# Review of a minibinder against a Marispirochaeta putative thioesterase

The starting design was a 93-residue helical minibinder that lay, through its first and fourth helices, against a helix and neighbouring strands of a putative thioesterase domain-containing protein from Marispirochaeta. Nothing was assayed: every structure and every effect on binding was predicted by a model.

Target sequence: MNISELQDFVETSIPLIKEAGFVIRELNDQEVVVTGEKRLNHNHHNTVFGGSISTILILSSWLMVRRLLEDTFPEASIVIERQCTDFLVPVDGDFTARCARPLPWQVESLKYGLDKLKRGRIDLGAALYQDGSDHMAASFSGTFYCRLRL

Starting binder: DIEEELDELVLDFLYAMQRVIANDDDDANPALVAAVTDRLNDIEDFLRENGLDDIPNIPEIRKMLDSAGDDKPGWIALADKVMRNFFDFDFFQ

Modelled complex:
């Protein structure tokens, strides 16, 4: 599935993503990159709403898990089980979430569980940056629970 | 089923390993590290209870984990080595 098709799928399947204006910029073997606009996601202090930050980080991580499984377990359900977002610096502009590919053994662990027990977990990290800044504005850790139905 | 029950214990151990690495602290969290040790003990106890205690990789994995410091980058490098050796081992399949 190319980026355009995945963008349409995400916006149709999760209407909140369309309203937030989150755009998938990169989806490859090394990372997932999703962007958001302050204009659509500001709070009453005119910085980016913390809920939008958590949402884009969850989406970016979910897209990574989906990519890890799309060839071997395309039918797997993928839901977030737990997450923690640390808000390090207020975001006063447009923003970018990045989720790097997890370690190879983490992917093997997930596939092992899906193959042997029809279920598995994977922990991913992701980071949010204000556009034009090298400093991480938020950090994310999340556990995704994946299942097969037979 | 002994194989399915072992697979569940293995999955619990693999997840415990992930929790240490995914934690965002600079040092390995002692409670999460202890959980890894506990899950490895669960596997070893299960193997012993079922007469499968002549399985080579567990003592070596334990030695690696026991030698790990609390430094997070060091724990990540160790975990990679441990898990590569672990997946090379086929308990039943």
């Amino acid at each position: 599935m190319n980026i355009s098709e995945l963008q349409d799928f995400v916006e149709t399947s999760i209407p909140l993503i369309k309203e937030a204006g989150f755009v998938i910029r990169e989806l490859n073997d090394q990372e997932v990159v999703v962007t958001g606009e302050k204009r659509l996601n500001h709070n009453h202090h005119n910085t980016v709403f913390g809920g939008s930050i958590s949402t884009i980080l969850i989406l970016s991580s979910w897209l990574m898990v989906r990519r890890l499984l799309e060839d071997t377990f395309p039918e797997a359900s993928i839901v977030i089980e737990r997450q923690c977002t640390d808000f390090l610096v207020p975001v006063d502009g447009d923003f970018t979430a990045r989720c790097a590919r997890p370690l190879p053994w983490q992917v093997e662990s997930l596939k092992y569980g899906l193959d042997k027990l029809k279920r598995g977990r994977i922990d991913l990290g992701a980071a949010l940056y204000q556009d034009g800044s090298d400093h991480m504005a938020a950090s994310f850790s999340g556990t995704f629970y994946c299942r097969l139905r037979l | 089923d002994i194989e399915e029950e072992l697979d569940e214990l293995v999955l619990d151990f693999l997840y415990a390993m992930q929790r240490v690495i995914a934690n965002d602290d600079d040092d390995a969290n002692p409670a999460l590290v202890a959980a890894v040790t506990d899950r490895l003990n669960d596997i070893e106890d299960f193997l012993r209870e079922n007469g499968l205690d002549d399985i080579p990789n567990i003592p070596e994995i334990r030695k690696m984990l026991d030698s790990a410091g609390d430094d997070k980058p060091g724990w990540i490098a160790l975990a990679d080595k441990v898990m590569r050796n672990f997946f090379d081992f086929d308990f039943f399949q």

Arg82 and all residues numbered above 100 belong to the target; the rest, unless noted, are the binder's. Helix 1 ran from the target's Leu117 to Trp105 and reached the strand residues Arg121, Asp123 and Thr143. Helix 4 met Trp105, Glu108, Ser109 and Tyr112. Each round was compared with the parent, the best design up to then.

## Round 1: phenylalanine in place of Tyr15, glycine in place of Ala22

In helix 1, Tyr15 rested against Arg121 and hydrogen-bonded to Thr143, while Ala22 touched Asp123. With both mutations, the target was predicted to find the binder a looser partner. Phe15 kept the packing and reached Asp123 but had no hydroxyl for the bond; Gly22 lost contact. Either loss could have been responsible.

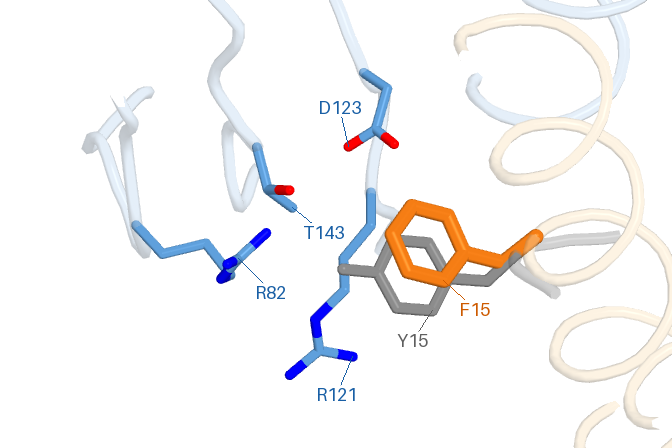
Phe15 and Gly22's round, focused on phenylalanine in place of Tyr15 near Arg121, Asp123 and Thr143, with the old side chain gray, the new orange and target residues blue. Throughout, dashed lines are the polar contacts of just the one model drawn; the text follows the consensus of the predictions, so the two can differ.

## Round 2: leucine in place of Phe87

Phe87, in helix 4, covered Glu108, Ser109 and Tyr112. The variant was modelled as binding less tightly than the parent. Leu87 reached only Tyr112. Despite a new salt bridge from Arg84 to Glu108, the broader ring probably covered this surface better.

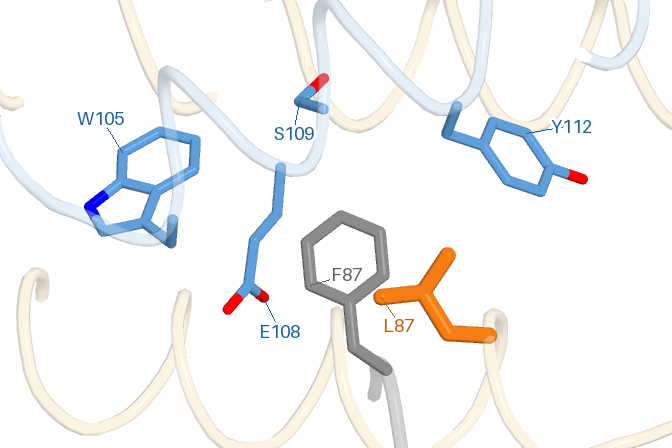
Leucine in place of Phe87, beside Glu108, Ser109 and Tyr112.

## Round 3: valine in place of Leu14

Leu14 sat midway along helix 1, against Ser109. Carrying valine, the binder was expected to attach less firmly. Val14 touched Trp105 instead, and Val10 left Tyr112. The shorter, beta-branched side chain may have fitted less well.

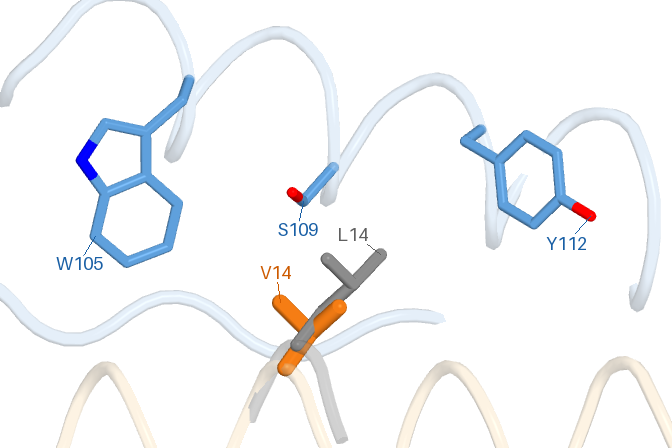
Valine in place of Leu14, with Trp105, Ser109 and Tyr112.

## Round 4: arginine in place of Glu8, phenylalanine in place of Leu11

Both helix 1 residues touched Leu117, and Leu11 also met Gly113. The pair greatly loosened the predicted grip. No reliable binding mode emerged. A ring may have crowded Gly113, or arginine may have been repelled by nearby Arg119.

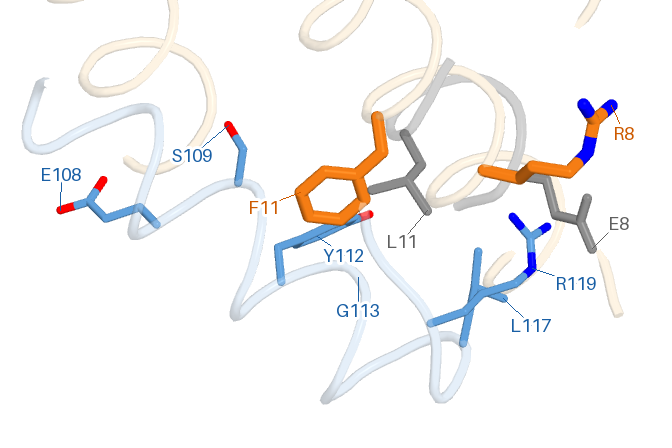
Arg8 and Phe11 laid onto the parent's pose, near Gly113, Leu117 and Arg119.

## Round 5: histidine in place of Leu14, leucine in place of Met83

Leu14 contacted Ser109, and Met83 of helix 4 contacted Trp105. These mutations appeared to compromise predicted binding severely. The binder could not be placed with confidence. Burying a polar ring or branching the flexible methionine might each have spoiled the fit.

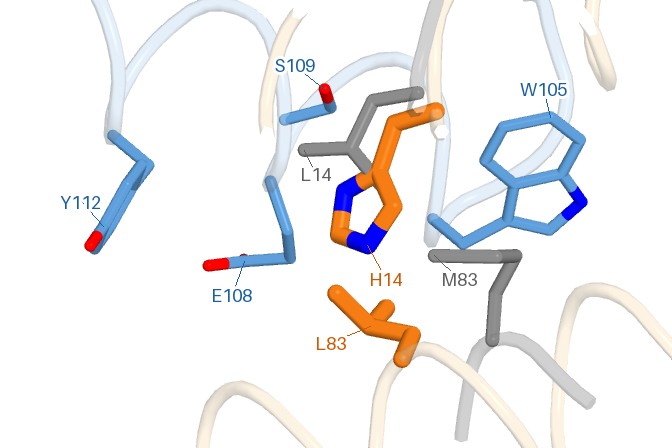
His14 and Leu83, with Trp105, Glu108, Ser109 and Tyr112.

## Round 6: phenylalanine in place of Tyr15, arginine in place of Gln18

Tyr15 bonded to Thr143. Gln18, also in helix 1, lay against Trp105 and hydrogen-bonded to Gln106 and the backbone of Arg121 and Asp123. Incorporating both mutations sharply reduced computed affinity. The pose became uncertain. Phe15 had cost less in round 1, so arginine, longer and unable to accept hydrogen bonds, was the likelier cause.

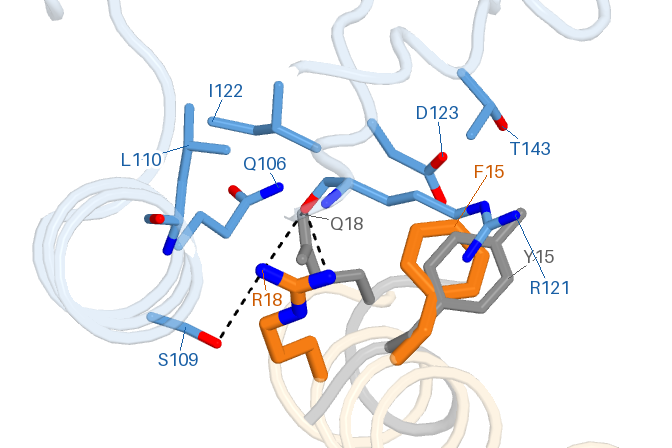
Arg18 and Phe15, near Gln106, Arg121, Asp123 and Thr143.

## Round 7: lysine in place of Glu4, glutamine in place of Met83

Glu4, early in helix 1, touched Leu117; Met83 touched Trp105. So engineered, the binder was predicted to be a much looser partner. Yet both contacts survived, and Gln83 added Glu108 and Ser109. Contacts alone did not explain the result, though a buried amide or a lysine near the target's Lys116 may have been costly.

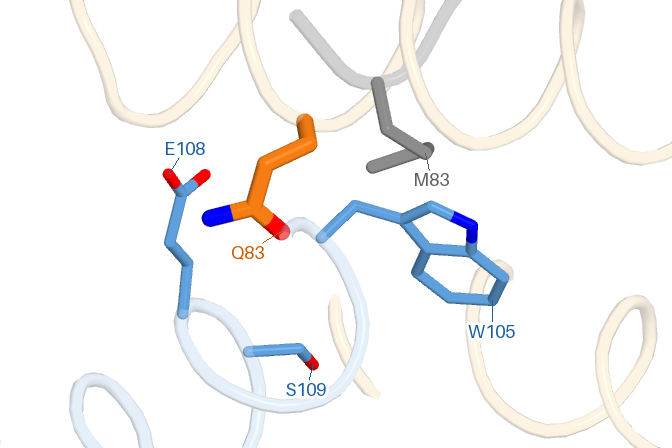
Glutamine in place of Met83, beside Trp105, Glu108 and Ser109.

## Round 8: aspartate in place of Leu14, glutamate in place of Arg19

Leu14 met Ser109, while Arg19 of helix 1 sat near the like-charged Arg82. This variant was modelled as binding far less tightly. It found no dependable pose. Aspartate plausibly buried a charge, and glutamate may have been repelled by Asp123.

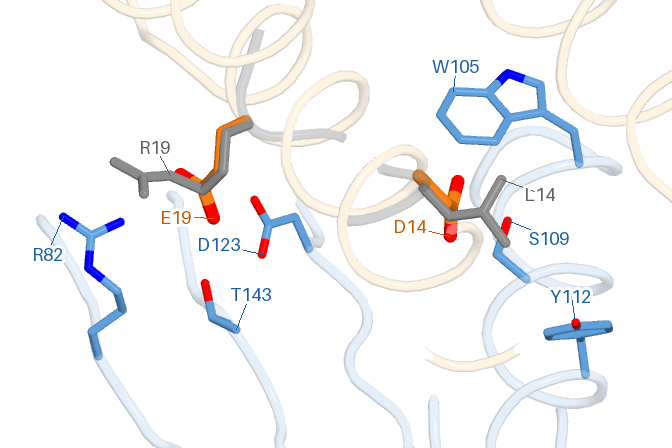
Asp14 and Glu19 laid onto the parent's pose, near Arg82, Ser109 and Asp123.

## Round 9: glutamine in place of Arg19

Arg19 again began close to Arg82. Carrying glutamine, the binder was expected to attach far less firmly. Gln19 and Tyr15 both gained hydrogen bonds to Asp123, while Ala22 lost that residue and Phe87 lost Ser109. These shifts hardly explained so large a drop; perhaps positive charge near Asp123 had outweighed the repulsion.

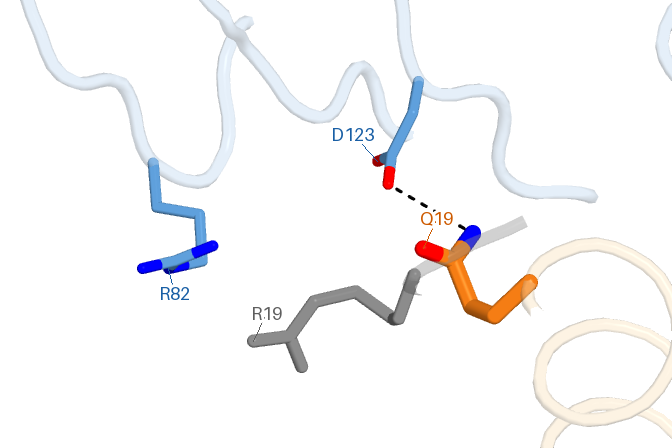
Glutamine in place of Arg19, with Arg82 and Asp123.

## Round 10: phenylalanine in place of Met17, leucine in place of Ala22

Late in helix 1, Met17 leaned on Trp105 and Ala22 on Asp123. The mutations greatly loosened the computed grip. No convincing complex formed. Both added bulk, and either may have pushed the helix away.

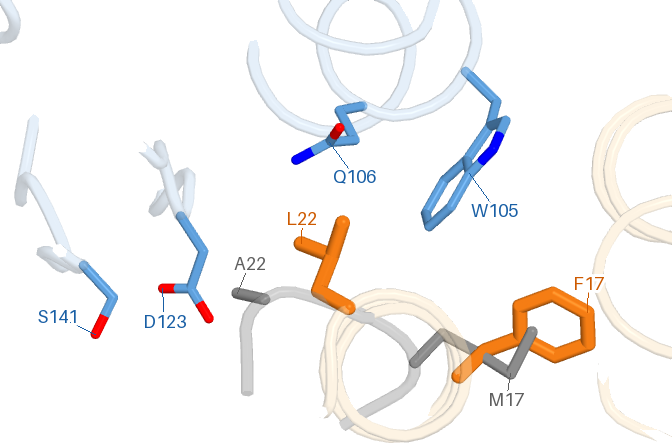
Phe17 and Leu22, near Trp105, Gln106, Asp123 and Ser141.

## Round 11: glutamate in place of Arg19, leucine in place of Ile76

Arg19 neighboured Arg82, and Ile76 of helix 4 grazed Leu103. In the model, the pair appeared to compromise binding badly. Placement was unreliable. Removal of Arg19's charge again fitted the result, although Leu76 could have contributed.

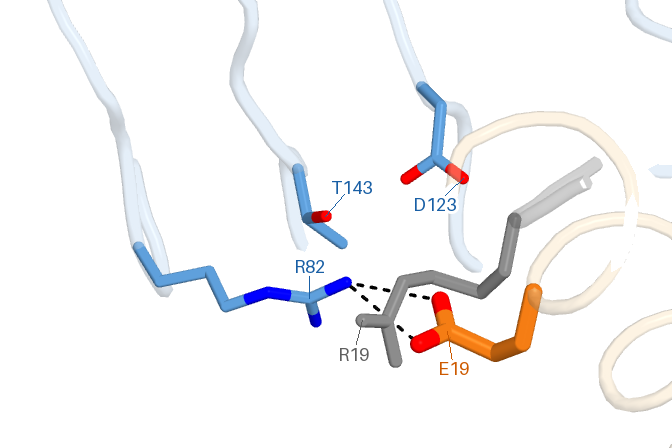
Glutamate in place of Arg19, with Arg82, Asp123 and Thr143.

## Round 12: alanine in place of Glu8, valine in place of Phe89

Glu8 lay against Leu117; Phe89, in the tail after helix 4, had no lasting target contact. Incorporating both boosted predicted affinity, and this design became the parent. Ala8 only brushed Leu117 and Arg119, and Val89 stayed clear. Helix 1's contacts shifted, Leu11 gaining Ser109 and Leu14 gaining Trp105. Removing a charge beside a leucine may have helped, but neither mutation was tested alone.

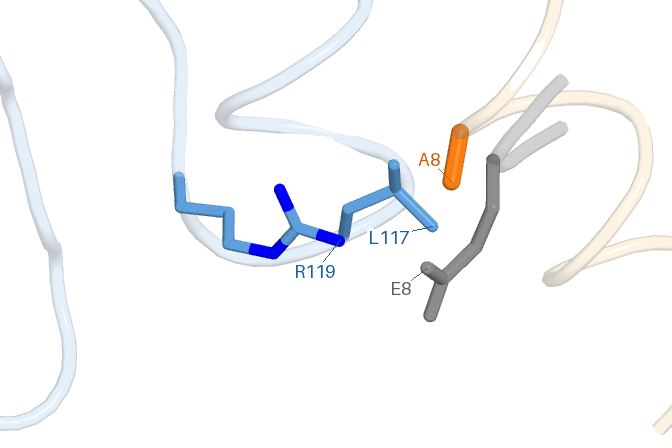
Alanine in place of Glu8, with Leu117 and Arg119.

## Round 13: proline in place of Gln18, leucine in place of Phe87

Gln18 bonded to Gln106 and the Asp123 backbone; Phe87 touched Tyr112. With these mutations, the target was predicted to find the binder a far looser partner. No trustworthy pose remained. Proline probably distorted helix 1 and forfeited those bonds, on top of a leucine already unfavourable in round 2.

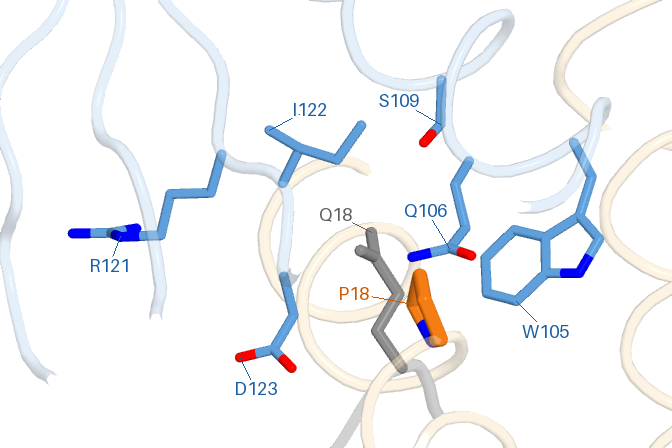
Proline in place of Gln18, laid onto the parent's pose near Trp105, Gln106 and Asp123.

## Round 14: glycine in place of Ala79, proline in place of Phe91

Ala79 of helix 4 touched Trp105, whereas Phe91 in the tail made no steady contact. The variant was modelled as binding more tightly and became the parent. Gly79 only grazed Trp105, and Pro91 stayed clear, but Ile21 reached Leu103 and Ile76's backbone hydrogen-bonded to Trp105. Glycine may have made room for the indole, or proline may have steadied the tail.

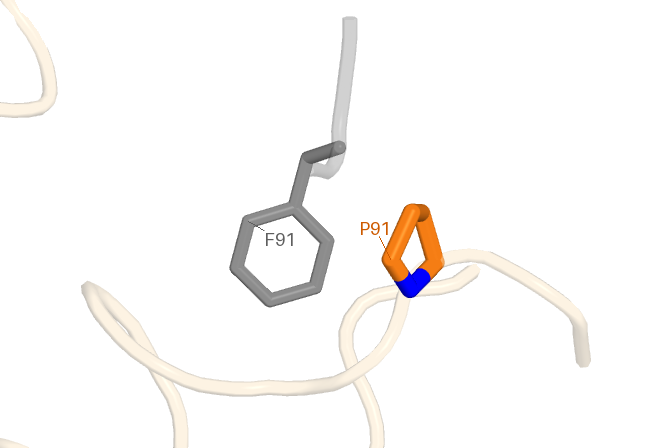
Proline in place of Phe91, with the old binder laid onto the new pose and no target residue close enough to draw.

## Round 15: asparagine in place of Phe92

Phe92, in the tail, had no regular contact with the target. Carrying asparagine, the binder was expected to attach more firmly, and the mutation was kept. Asn92 just brushed Pro104, while Pro91 gained Glu108. A polar residue at this apparently exposed position may have let the tail settle.

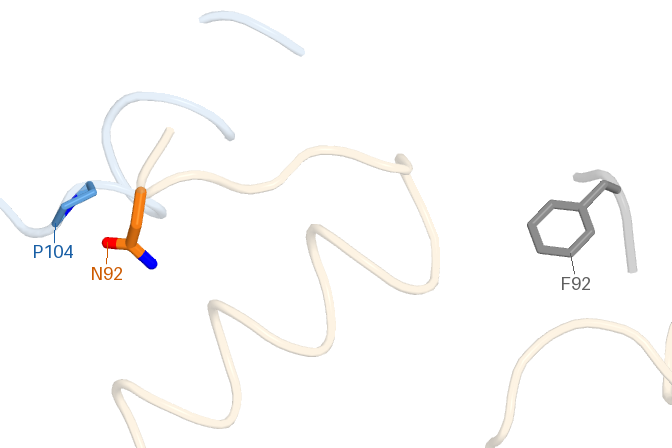
Asparagine in place of Phe92 near Pro104, with the old binder laid onto the new pose.

## Round 16: isoleucine in place of Met17, glutamate in place of Gln18

Both residues lay against Trp105, and Gln18 bonded to Gln106 and the Asp123 backbone. The mutations loosened the predicted grip. Those contacts persisted and Arg19 gained a salt bridge to Asp123, but Pro91 left Trp105 and Glu108. That loss, isoleucine's branching or a new acid near Asp123 could have been responsible.

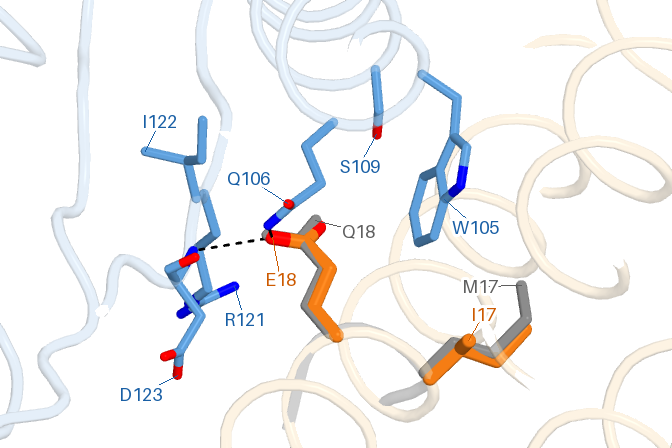
Ile17 and Glu18, near Trp105, Gln106 and Asp123.

## Round 17: lysine in place of Tyr15, alanine in place of Met17

Tyr15 engaged Arg121 and Thr143, and Met17 engaged Trp105. The pair appeared to compromise computed binding severely. Lys15 lost Thr143 and set a positive charge against Arg121, while Ala17 scarcely reached Trp105. Repulsion and lost packing probably combined.

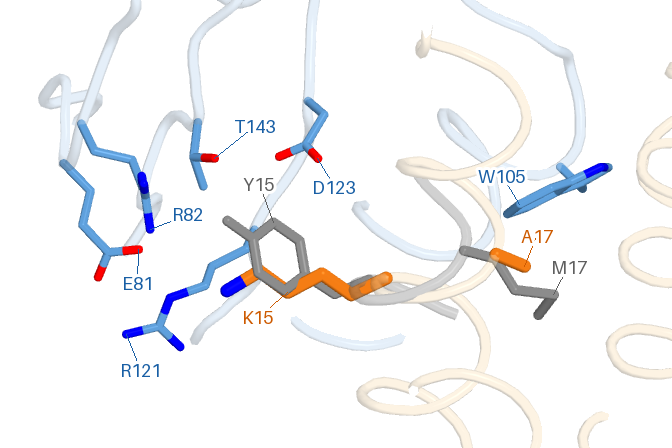
Lys15 and Ala17, with Trp105, Arg121 and Thr143.

## Round 18: phenylalanine in place of Leu14, leucine in place of Asn92

Leu14 now touched Trp105, and Asn92 brushed Pro104. Incorporating both greatly reduced predicted affinity. Phe14 contacted Trp105 and Ser109, Leu92 touched nothing consistently, and Pro91 lost Glu108. The ring may have been too large, or a hydrophobic residue may have unsettled the tail.

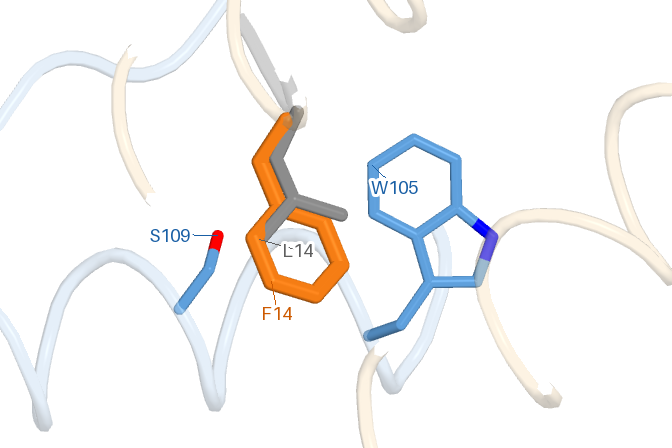
Phenylalanine in place of Leu14, with Trp105 and Ser109.

## The best design and what the target wanted

The round 15 design, carrying Ala8, Gly79, Val89, Pro91 and Asn92, was best overall. It had a confidently modelled interface and was predicted to bind far better than the start.

Final binder: DIEEELDALVLDFLYAMQRVIANDDDDANPALVAAVTDRLNDIEDFLRENGLDDIPNIPEIRKMLDSAGDDKPGWIALGDKVMRNFFDVDPNQ

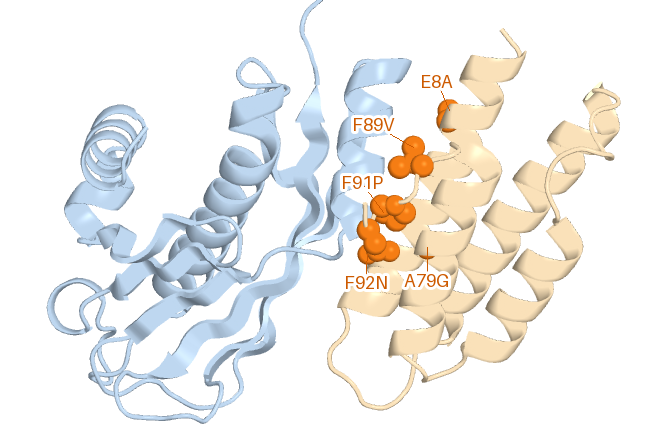
The final complex, target pale blue and binder pale orange, with side chains that differ from the start as orange spheres.

The predictions favoured a close, largely nonpolar enclosure of the target's Trp105, supplied by Leu14, Met17, Ile21, Met83 and Pro91, with Ile76's backbone providing a hydrogen bond. Along the same target helix they favoured Leu11 against Ser109 and Leu117, and an aromatic Phe87 against Tyr112. The polar side suited Tyr15's hydroxyl at Thr143, Gln18's neutral amide at Gln106 and the Asp123 backbone, and Arg19 despite its proximity to Arg82.

Gains came from smaller residues at the margins, with alanine at 8, glycine at 79 and fewer phenylalanines in the tail, though only Asn92 was isolated. The predictions argued against replacing Leu14, shrinking Phe87 or removing Arg19's charge. On the weaker evidence of paired mutations, they also disfavoured added bulk at 11, 17 or 22, positive charge at 15, and charge or proline at 18.